Interface edits in a minibinder against a MarR family regulator

The target is a MarR family transcriptional regulator from Bacillota, possibly a single domain of it.

Target sequence: MAEKQLEVLLRQFKELTRVYRDAVSHSGVSENVFWIWYSLILFDDEYSQQDLSNTWSLAKQTVNNIITQMVHNHYVILELVPDSRNRKIIRLTDRGRQYGASIVKPIFEAEKRVLQRIDPGELVACTTALTKFTSILKEEIDEG

Starting binder: SSSSLLRRAYEKNFLPRFPSRKERRALKRLARKIERAEENGGDDDEEYTEEDLYVAFMILLFQAMDFYAFFGDDDD

This is the structural model for those sequences.
């Protein structure tokens, strides 16, 4: 019985990612480029390249290539953070904010509509259960 | 103590995915609400804001994308 529930959960994860990959494929940019824009547009301009690499599990070189192209196209500028070992903050220009918003808007608006139709408690319970599952699984694997 | 372990798991596992100051605060606020809800026996007395729901959704999305990257079906 519990094994059937786990199978259903894992299948739903695959379906969720398939839905997103399909939607992103229509955005006009690659998946890696899309998710970098997603981060930059949805939150304030205090991301470093390392932060984006961590957020999306992208190789640092991949992020650097994308950000360099965005600098070249005048979508972002890089600003040094004092005291932080050459950490640079990525800041959107007005041009970048306008372009990036057009890239992410269709998916972001769909997400807003989903969140308006979902029971808040159910969504939080889902992420909580998954977090507990992951922690317990790691413990069981590590203990041997 | 089990609600405090859950809060710590949320923060430890997901703070690196939410690197901006605003995102870290949002994650910590959600984690505290989840801790309180767990302390009350799981009854849903908490009022979740749009920000809370978005963070919860992003956590779900990050885990699904990580799962797909390792176990995903690129041809189906």
């Amino acid at each position: 019985m519990a094994e059937k529930q786990l199978e259903v959960l894992l299948r739903q994860f695959k379906e969720l990612t398939r839905v997103y990959r399909d939607a992103v494929s229509h955005s006009g940019v690659s998946e890696n480029v899309f998710w970098i824009w997603y981060s930059l547009i949805l939150f304030d301009d205090e991301y470093s390249q390392q932060d984006l690499s961590n957020t999306w599990s992208l190789a640092k070189q991949t992020v650097n290539n994308i950000i360099t192209q965005m600098v070249h196209n005048h979508y972002v500028i890089l600003e040094l953070v004092p005291d932080s070992r050459n950490r640079k903050i990525i800041r959107l220009t007005d041009r970048g904010r306008q372009y990036g918003a057009s890239i992410v808007k269709p998916i972001f608006e769909a997400e807003k509509r989903v969140l308006q139709r979902i029971d808040p408690g159910e969504l939080v319970a889902c992420t909580t259960a998954l977090t507990k599952f992951t922690s317990i699984l790691k413990e069981e694997i590590d203990e041997g | 103590s089990s609600s405090s372990l859950l809060r710590r798991a949320y923060e430890k596992n997901f703070l690196p995915r939410f690197p901006s100051r605003k995102e870290r605060r949002a994650l910590k606020r959600l984690a505290r609400k989840i801790e309180r809800a767990e302390e009350n026996g799981g009854d849903d007395d908490e009022e979740y804001t749009e920000e809370d729901l978005y963070v919860a959704f992003m956590i779900l999305l990050f885990q699904a994308m990580d799962f797909y990257a390792f176990f995903g079906d690129d041809d189906d």

All structures and binding effects described here are computed predictions, not measurements.

The first mutant changes binder Pro19 to Ala, Asp73 to Gly and Asp76 to Gln. The proline rests on target Tyr47 and Asp51, while the aspartates only graze the target. Predicted affinity is essentially unchanged, so the starting binder remains the parent sequence, which only a higher-ranking mutant replaces. Ala19 keeps both contacts, suggesting that the ring is dispensable.

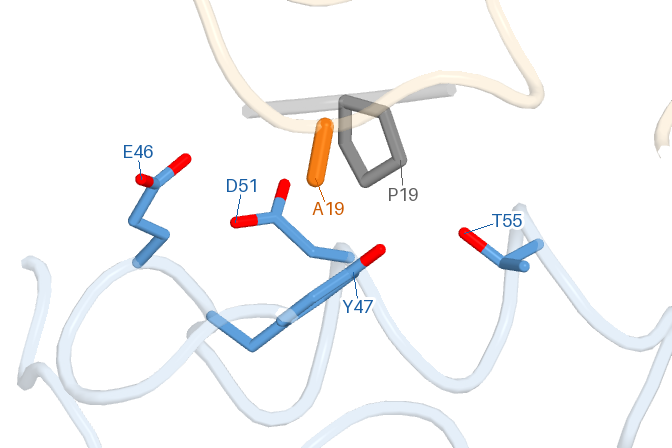
Pro19 to Ala near target Tyr47 and Asp51, with the old side chain gray, the new one orange and target residues blue. Each close-up shows one of several predicted models, with close polar atoms joined by dashes; the description keeps to bonds found in a majority of the models.

Next come Tyr10 to Ile, Phe14 to Trp and Leu60 to Met. Tyr10 hydrogen-bonds to target Thr127 and Thr128, Phe14 brushes target Thr131, and Leu60 meets target Phe13 and Leu16. Computed binding holds steady. Ile10 touches only target Thr131, so the hydrogen bonds appear expendable, and Met60 finds a nonpolar partner in target Leu123.

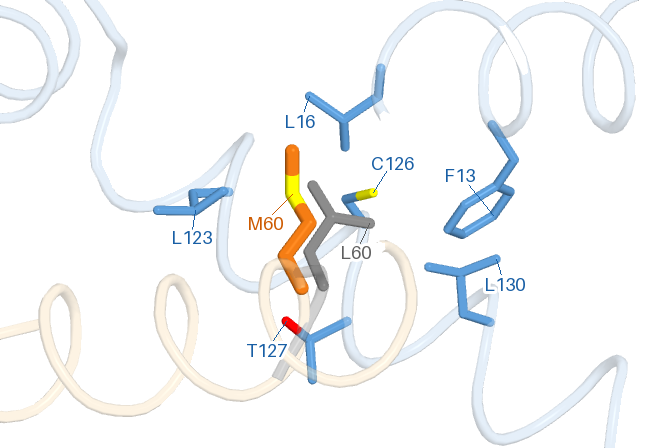
Leu60 to Met near target Phe13, Leu16 and Leu123.

Leu60 to Lys is combined with Glu23 to Arg, beside target Phe43 and Tyr47, and Leu30 to Gln, near target Val124. The mutant ranks far lower and cannot be placed reliably. Burying a charge at position 60 is a plausible cause, though that edit is not isolated.

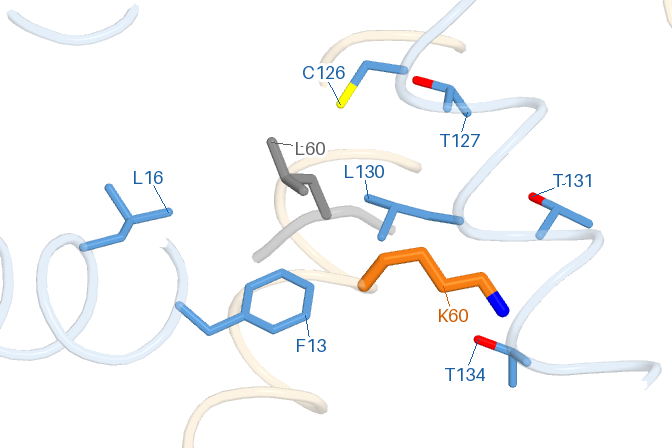
Leu60 to Lys near target Phe13, Leu16 and Leu130.

Another mutant carries Pro19 to Ser, Asp43 to Lys and Tyr68 to Glu. Asp43 has no lasting contact, while Tyr68 lies against target Thr17 and Arg21. The modelled interface improves, making this the parent sequence. Ser19 hydrogen-bonds to target Asp51, and Glu68 forms a hydrogen bond with target Thr17 and a salt bridge with target Arg21. These complementary polar pairs may share the credit.

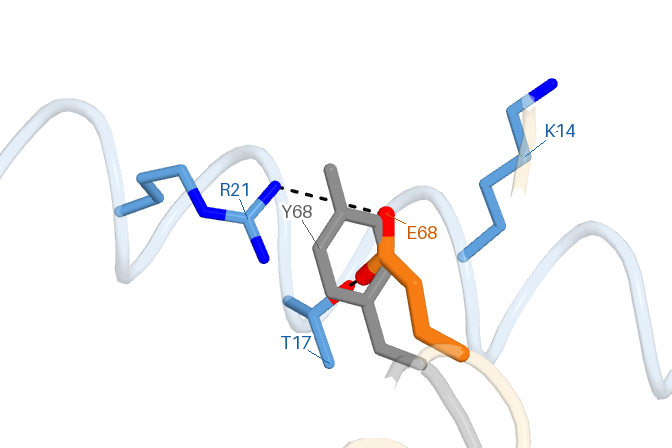
Tyr68 to Glu near target Thr17 and Arg21.

Tyr10 to Arg, Tyr54 to Met and Leu60 to Gln follow. Tyr10 still holds its threonine partners, Tyr54 now touches target Lys112 and Leu115, and Leu60 meets target Cys126 and Thr127. Predicted affinity is far lower, with no dependable complex. A polar residue at position 60 is again a suspect.

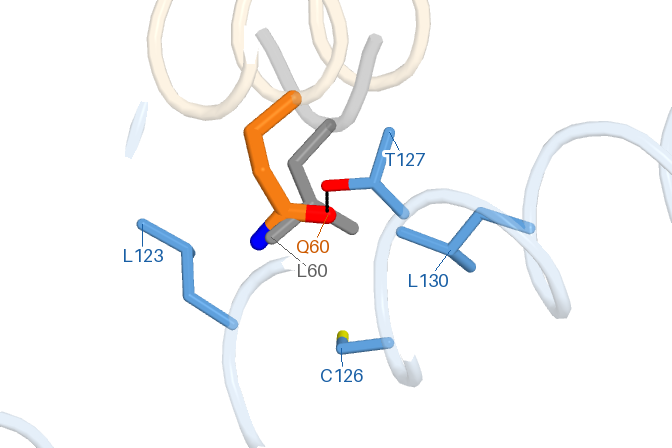
Leu60 to Gln near target Cys126 and Thr127.

Within the binder's third helix, Leu53 to Gly, Ala64 to Met and Phe67 to Tyr are made together. Leu53 contacts target Leu115, Pro120 and Leu123, Ala64 touches target Phe13, and Phe67 meets target Leu10 and Phe13. Computed binding goes up, and the edits are kept. Met64 reaches target Leu16, Thr17 and Tyr20, while Tyr67 shifts to target Lys14 and Thr17. Fuller packing along this target helix may outweigh the contact that Gly53 gives up.

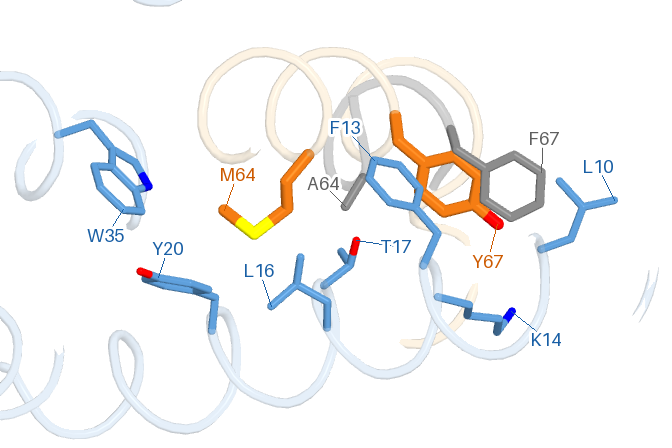
Ala64 to Met and Phe67 to Tyr near target Phe13, Thr17 and Tyr20.

The next edits are Leu6 to Phe, Phe57 to Tyr, Glu68 to Arg and Asp75 to Leu. Leu6 lies on target Thr128, Thr131 and Lys132, and Phe57 on target Glu111 and Leu115; Glu68 pairs with target Arg21, and Asp75 is free. The ranking hardly moves. Tyr57 adds hydrogen bonds to target Tyr20 and Glu111. Arg68 pairs with target Glu31 instead, which may explain why either charge is tolerated there.

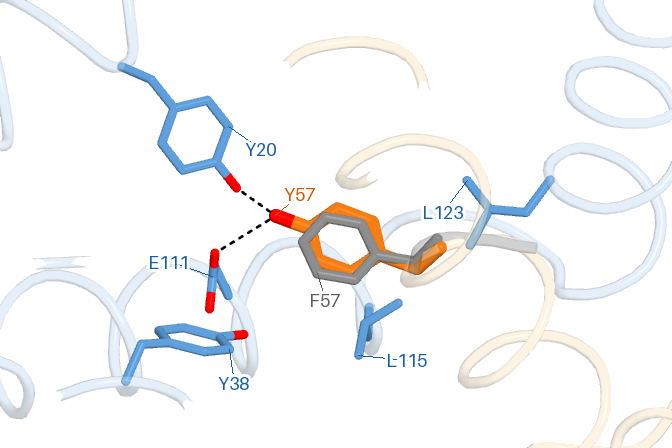
Phe57 to Tyr near target Tyr20, Glu111 and Leu115.

Tyr48 to His alters a loop residue lying on target Pro120, Gly121 and Val124, while Phe57 to Arg and Met64 to Tyr alter the packing sites just described. Computed binding goes down sharply, leaving the pose uncertain. A charge beside target Leu115, or a rigid ring replacing flexible methionine, could be responsible.

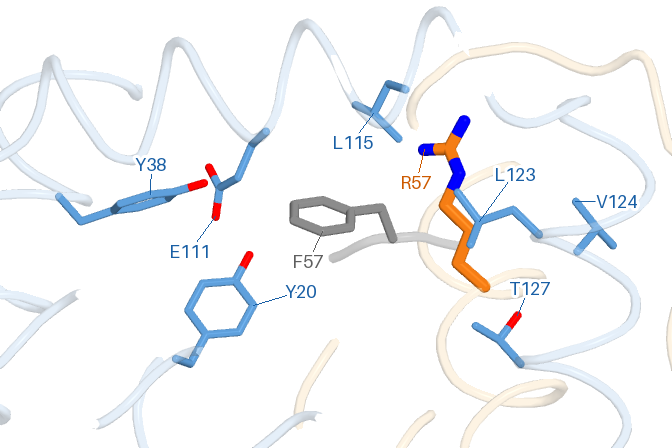
Phe57 to Arg, superimposed on the parent sequence's pose, near target Glu111 and Leu115.

A further mutant combines Tyr10 to Leu, Ile59 to Thr, Met65 to Arg and Ala69 to Gln. Tyr10 now touches target Thr131, Ile59 target Thr127, and Met65 target Trp35 and Trp56; Ala69 has no stable partner. Predicted affinity is higher, and this becomes the parent sequence. Arg65 retains both tryptophans while adding a salt bridge to target Glu31 and a hydrogen bond to target Asn32. Thr59 hydrogen-bonds to target Thr127, and Gln69 to the backbone of target Ser57. The gain probably reflects polar bonds added with little loss of packing.

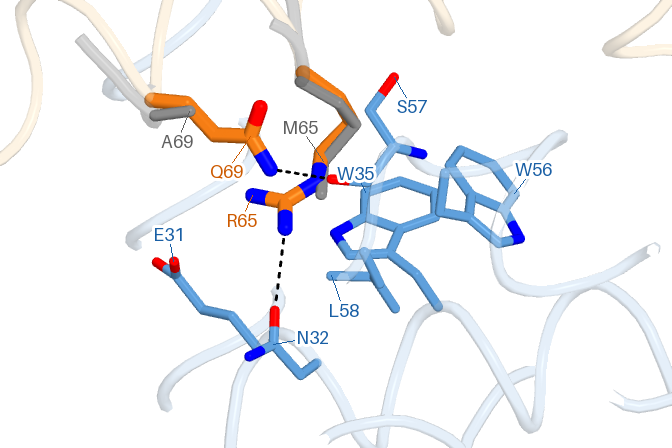
Met65 to Arg and Ala69 to Gln near target Glu31, Trp35 and Ser57.

Arg65 to Ala and Glu68 to Gln, both at salt-bridging positions, accompany Asp52 to Asn, near target Val124, and Met58 to Phe, against target Phe43. The modelled interface deteriorates severely, and no pose is trustworthy. Losing the charge pairs with target Glu31 and Arg21 is a likely contributor.

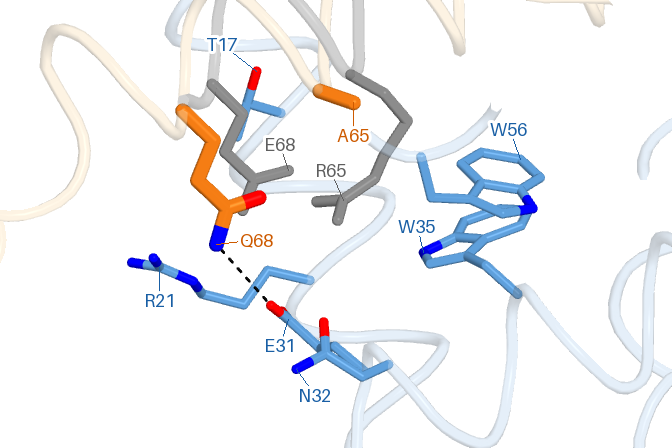
Glu68 to Gln and Arg65 to Ala near target Arg21, Glu31 and Trp35.

Arg65 to Leu is tested with Ile34 to Pro and Phe62 to Tyr. Ile34 sits against target Val124 and Thr128, and Phe62 against target Thr55 and Trp56. The combination is expected to hurt. Tyr62 and Leu65 preserve the packing, but Leu65 lacks arginine's polar bonds. Pro34 loses contact, and the salt bridge from binder Glu38 to target Lys132 disappears, perhaps because proline disturbs the second helix.

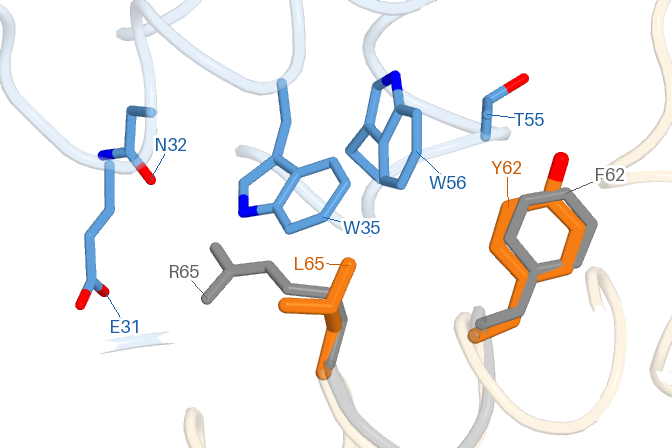
Arg65 to Leu and Phe62 to Tyr near target Glu31, Trp35 and Trp56.

Arg17 to Lys, Met58 to Lys and Gln63 to Met come next. Arg17 hydrogen-bonds to the backbone of target Asn54 and Thr55, Met58 touches target Phe43, and Gln63 meets target Leu130. Predicted affinity stays level. Lys17 bonds to target Ser57 instead, apparently an even trade, while Lys58 keeps its contact and Met63 adds target Phe13.

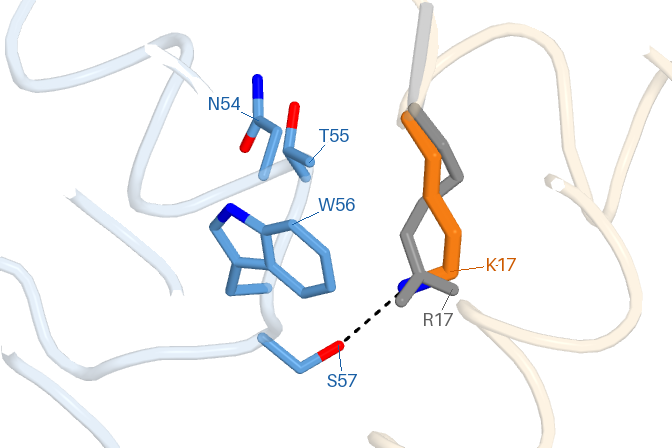
Arg17 to Lys near target Asn54, Thr55 and Ser57.

Arg17 to Lys and Gln63 to Met recur with Met58 to Tyr and Ser19 to Pro, where the serine now hydrogen-bonds to target Asp45. This mutant ranks alongside the parent sequence. Pro19 forfeits that bond and Tyr58 gains target Tyr38, changes that may be minor or may cancel.

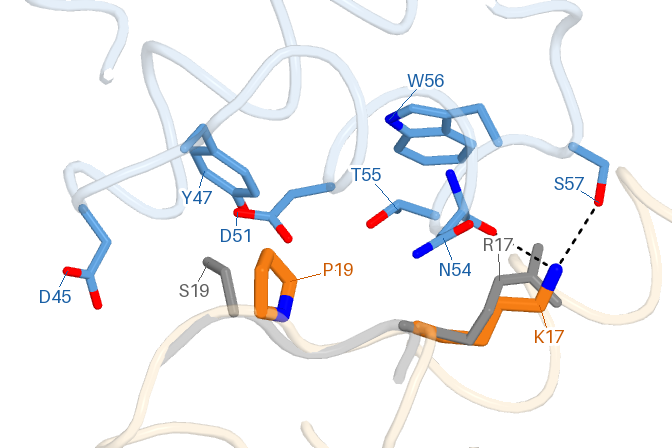
Arg17 to Lys and Ser19 to Pro near target Asp45, Tyr47 and Thr55.

Arg17 to Lys is also joined by Tyr48 to Ile, Glu68 to Asp and Asp75 to Asn. Beforehand, Tyr48 reaches from target Pro120 to Val124, Glu68 pairs with target Arg21, and Asp75 is unengaged. Computed binding is about the same. Ile48 loses target Val124, Asn75 hydrogen-bonds to target Glu31, and Asp68 keeps the salt bridge, so a shorter acid seems adequate.

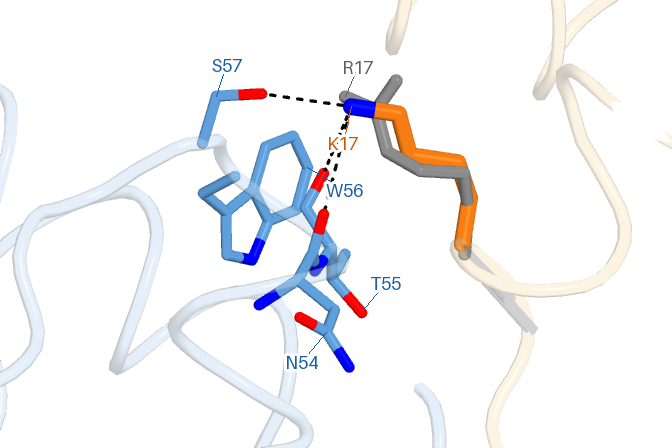
Arg17 to Lys beside target Asn54 through Ser57.

Asp52 to Phe, Phe62 to Leu and Asp66 to Ala are then combined. Asp52 skims target Val124, Phe62 rests on target Thr55 and Trp56, and Asp66 hydrogen-bonds to target Ser57. The mutant ranks far lower, with no credible placement. A weaker hold around target Trp56 could explain this. However, both mutants replacing Asp52 fare badly, and its slight contact would not explain a role of its own.

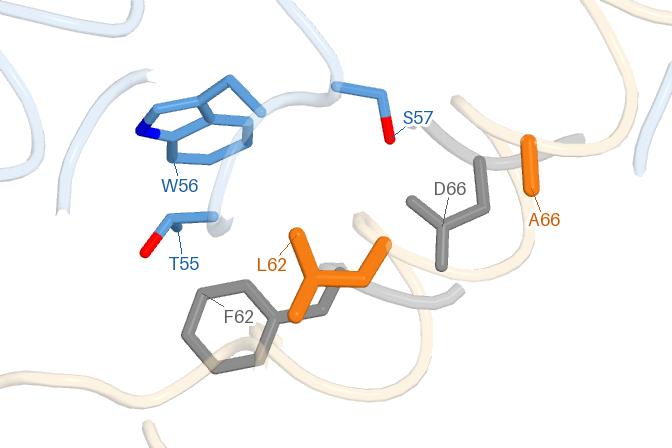
Phe62 to Leu and Asp66 to Ala near target Thr55, Trp56 and Ser57.

Ala9 to Glu and Tyr54 to Asn join Arg17 to Lys and Gln63 to Met. Ala9 only brushes target Thr131 and Ser135, as Tyr54 does target Phe43. The modelled interface is comparable to the parent sequence's. Lys17 and Met63 again reach target Ser57 and Phe13, respectively, and Glu9 and Asn54 stay peripheral, which probably explains their tolerance.

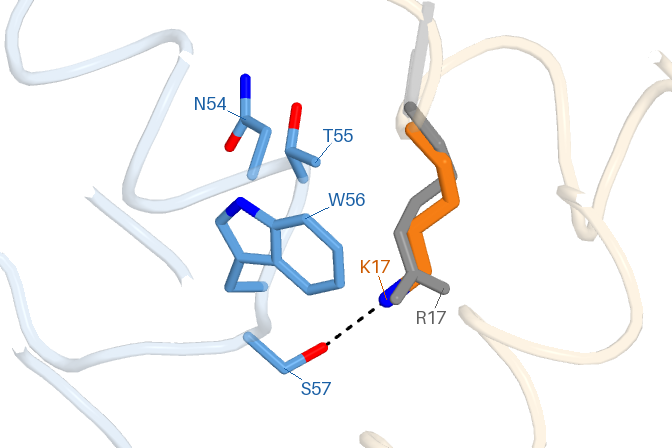
Arg17 to Lys alongside target Thr55, Trp56 and Ser57.

The best design is the mutant that introduces Arg65, and its predicted affinity is far higher than the starting binder's. It carries Tyr10 to Leu, Pro19 to Ser, Asp43 to Lys, Leu53 to Gly, Ile59 to Thr, Ala64 to Met, Met65 to Arg, Phe67 to Tyr, Tyr68 to Glu and Ala69 to Gln.

Final binder: SSSSLLRRALEKNFLPRFSSRKERRALKRLARKIERAEENGGKDDEEYTEEDGYVAFMTLLFQMRDYEQFFGDDDD

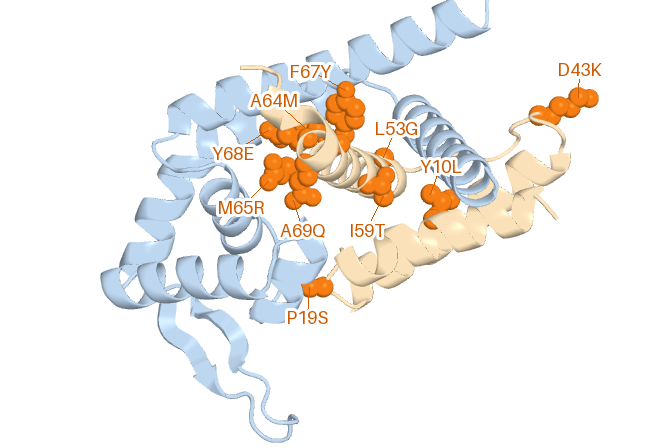
The final complex, with the target pale blue, the binder pale orange and side chains that differ from the start as orange spheres.

The predictions favor an interface carried by the binder's third helix, although each preference is inferred from grouped edits. They favor uncharged packing residues: Phe or Tyr at 57, Leu or Met at 60, Phe at 62 against target Trp56, and Met at 64 against target Leu16 and Tyr20, with Tyr at 67. Around these they favor Arg at 65, spanning target Trp35 and Glu31, a charged residue at 68 that pairs with target Arg21 or Glu31, and hydrogen-bonding side chains at 59, 66 and 69. Binder positions 10, 17, 19, 58 and 63 allow some variation. The predictions argue against Lys or Gln at 60 and against removing Arg65, and more tentatively against Pro at 34, Arg at 57, Tyr at 64, or replacing binder Asp52, Phe62 or Asp66.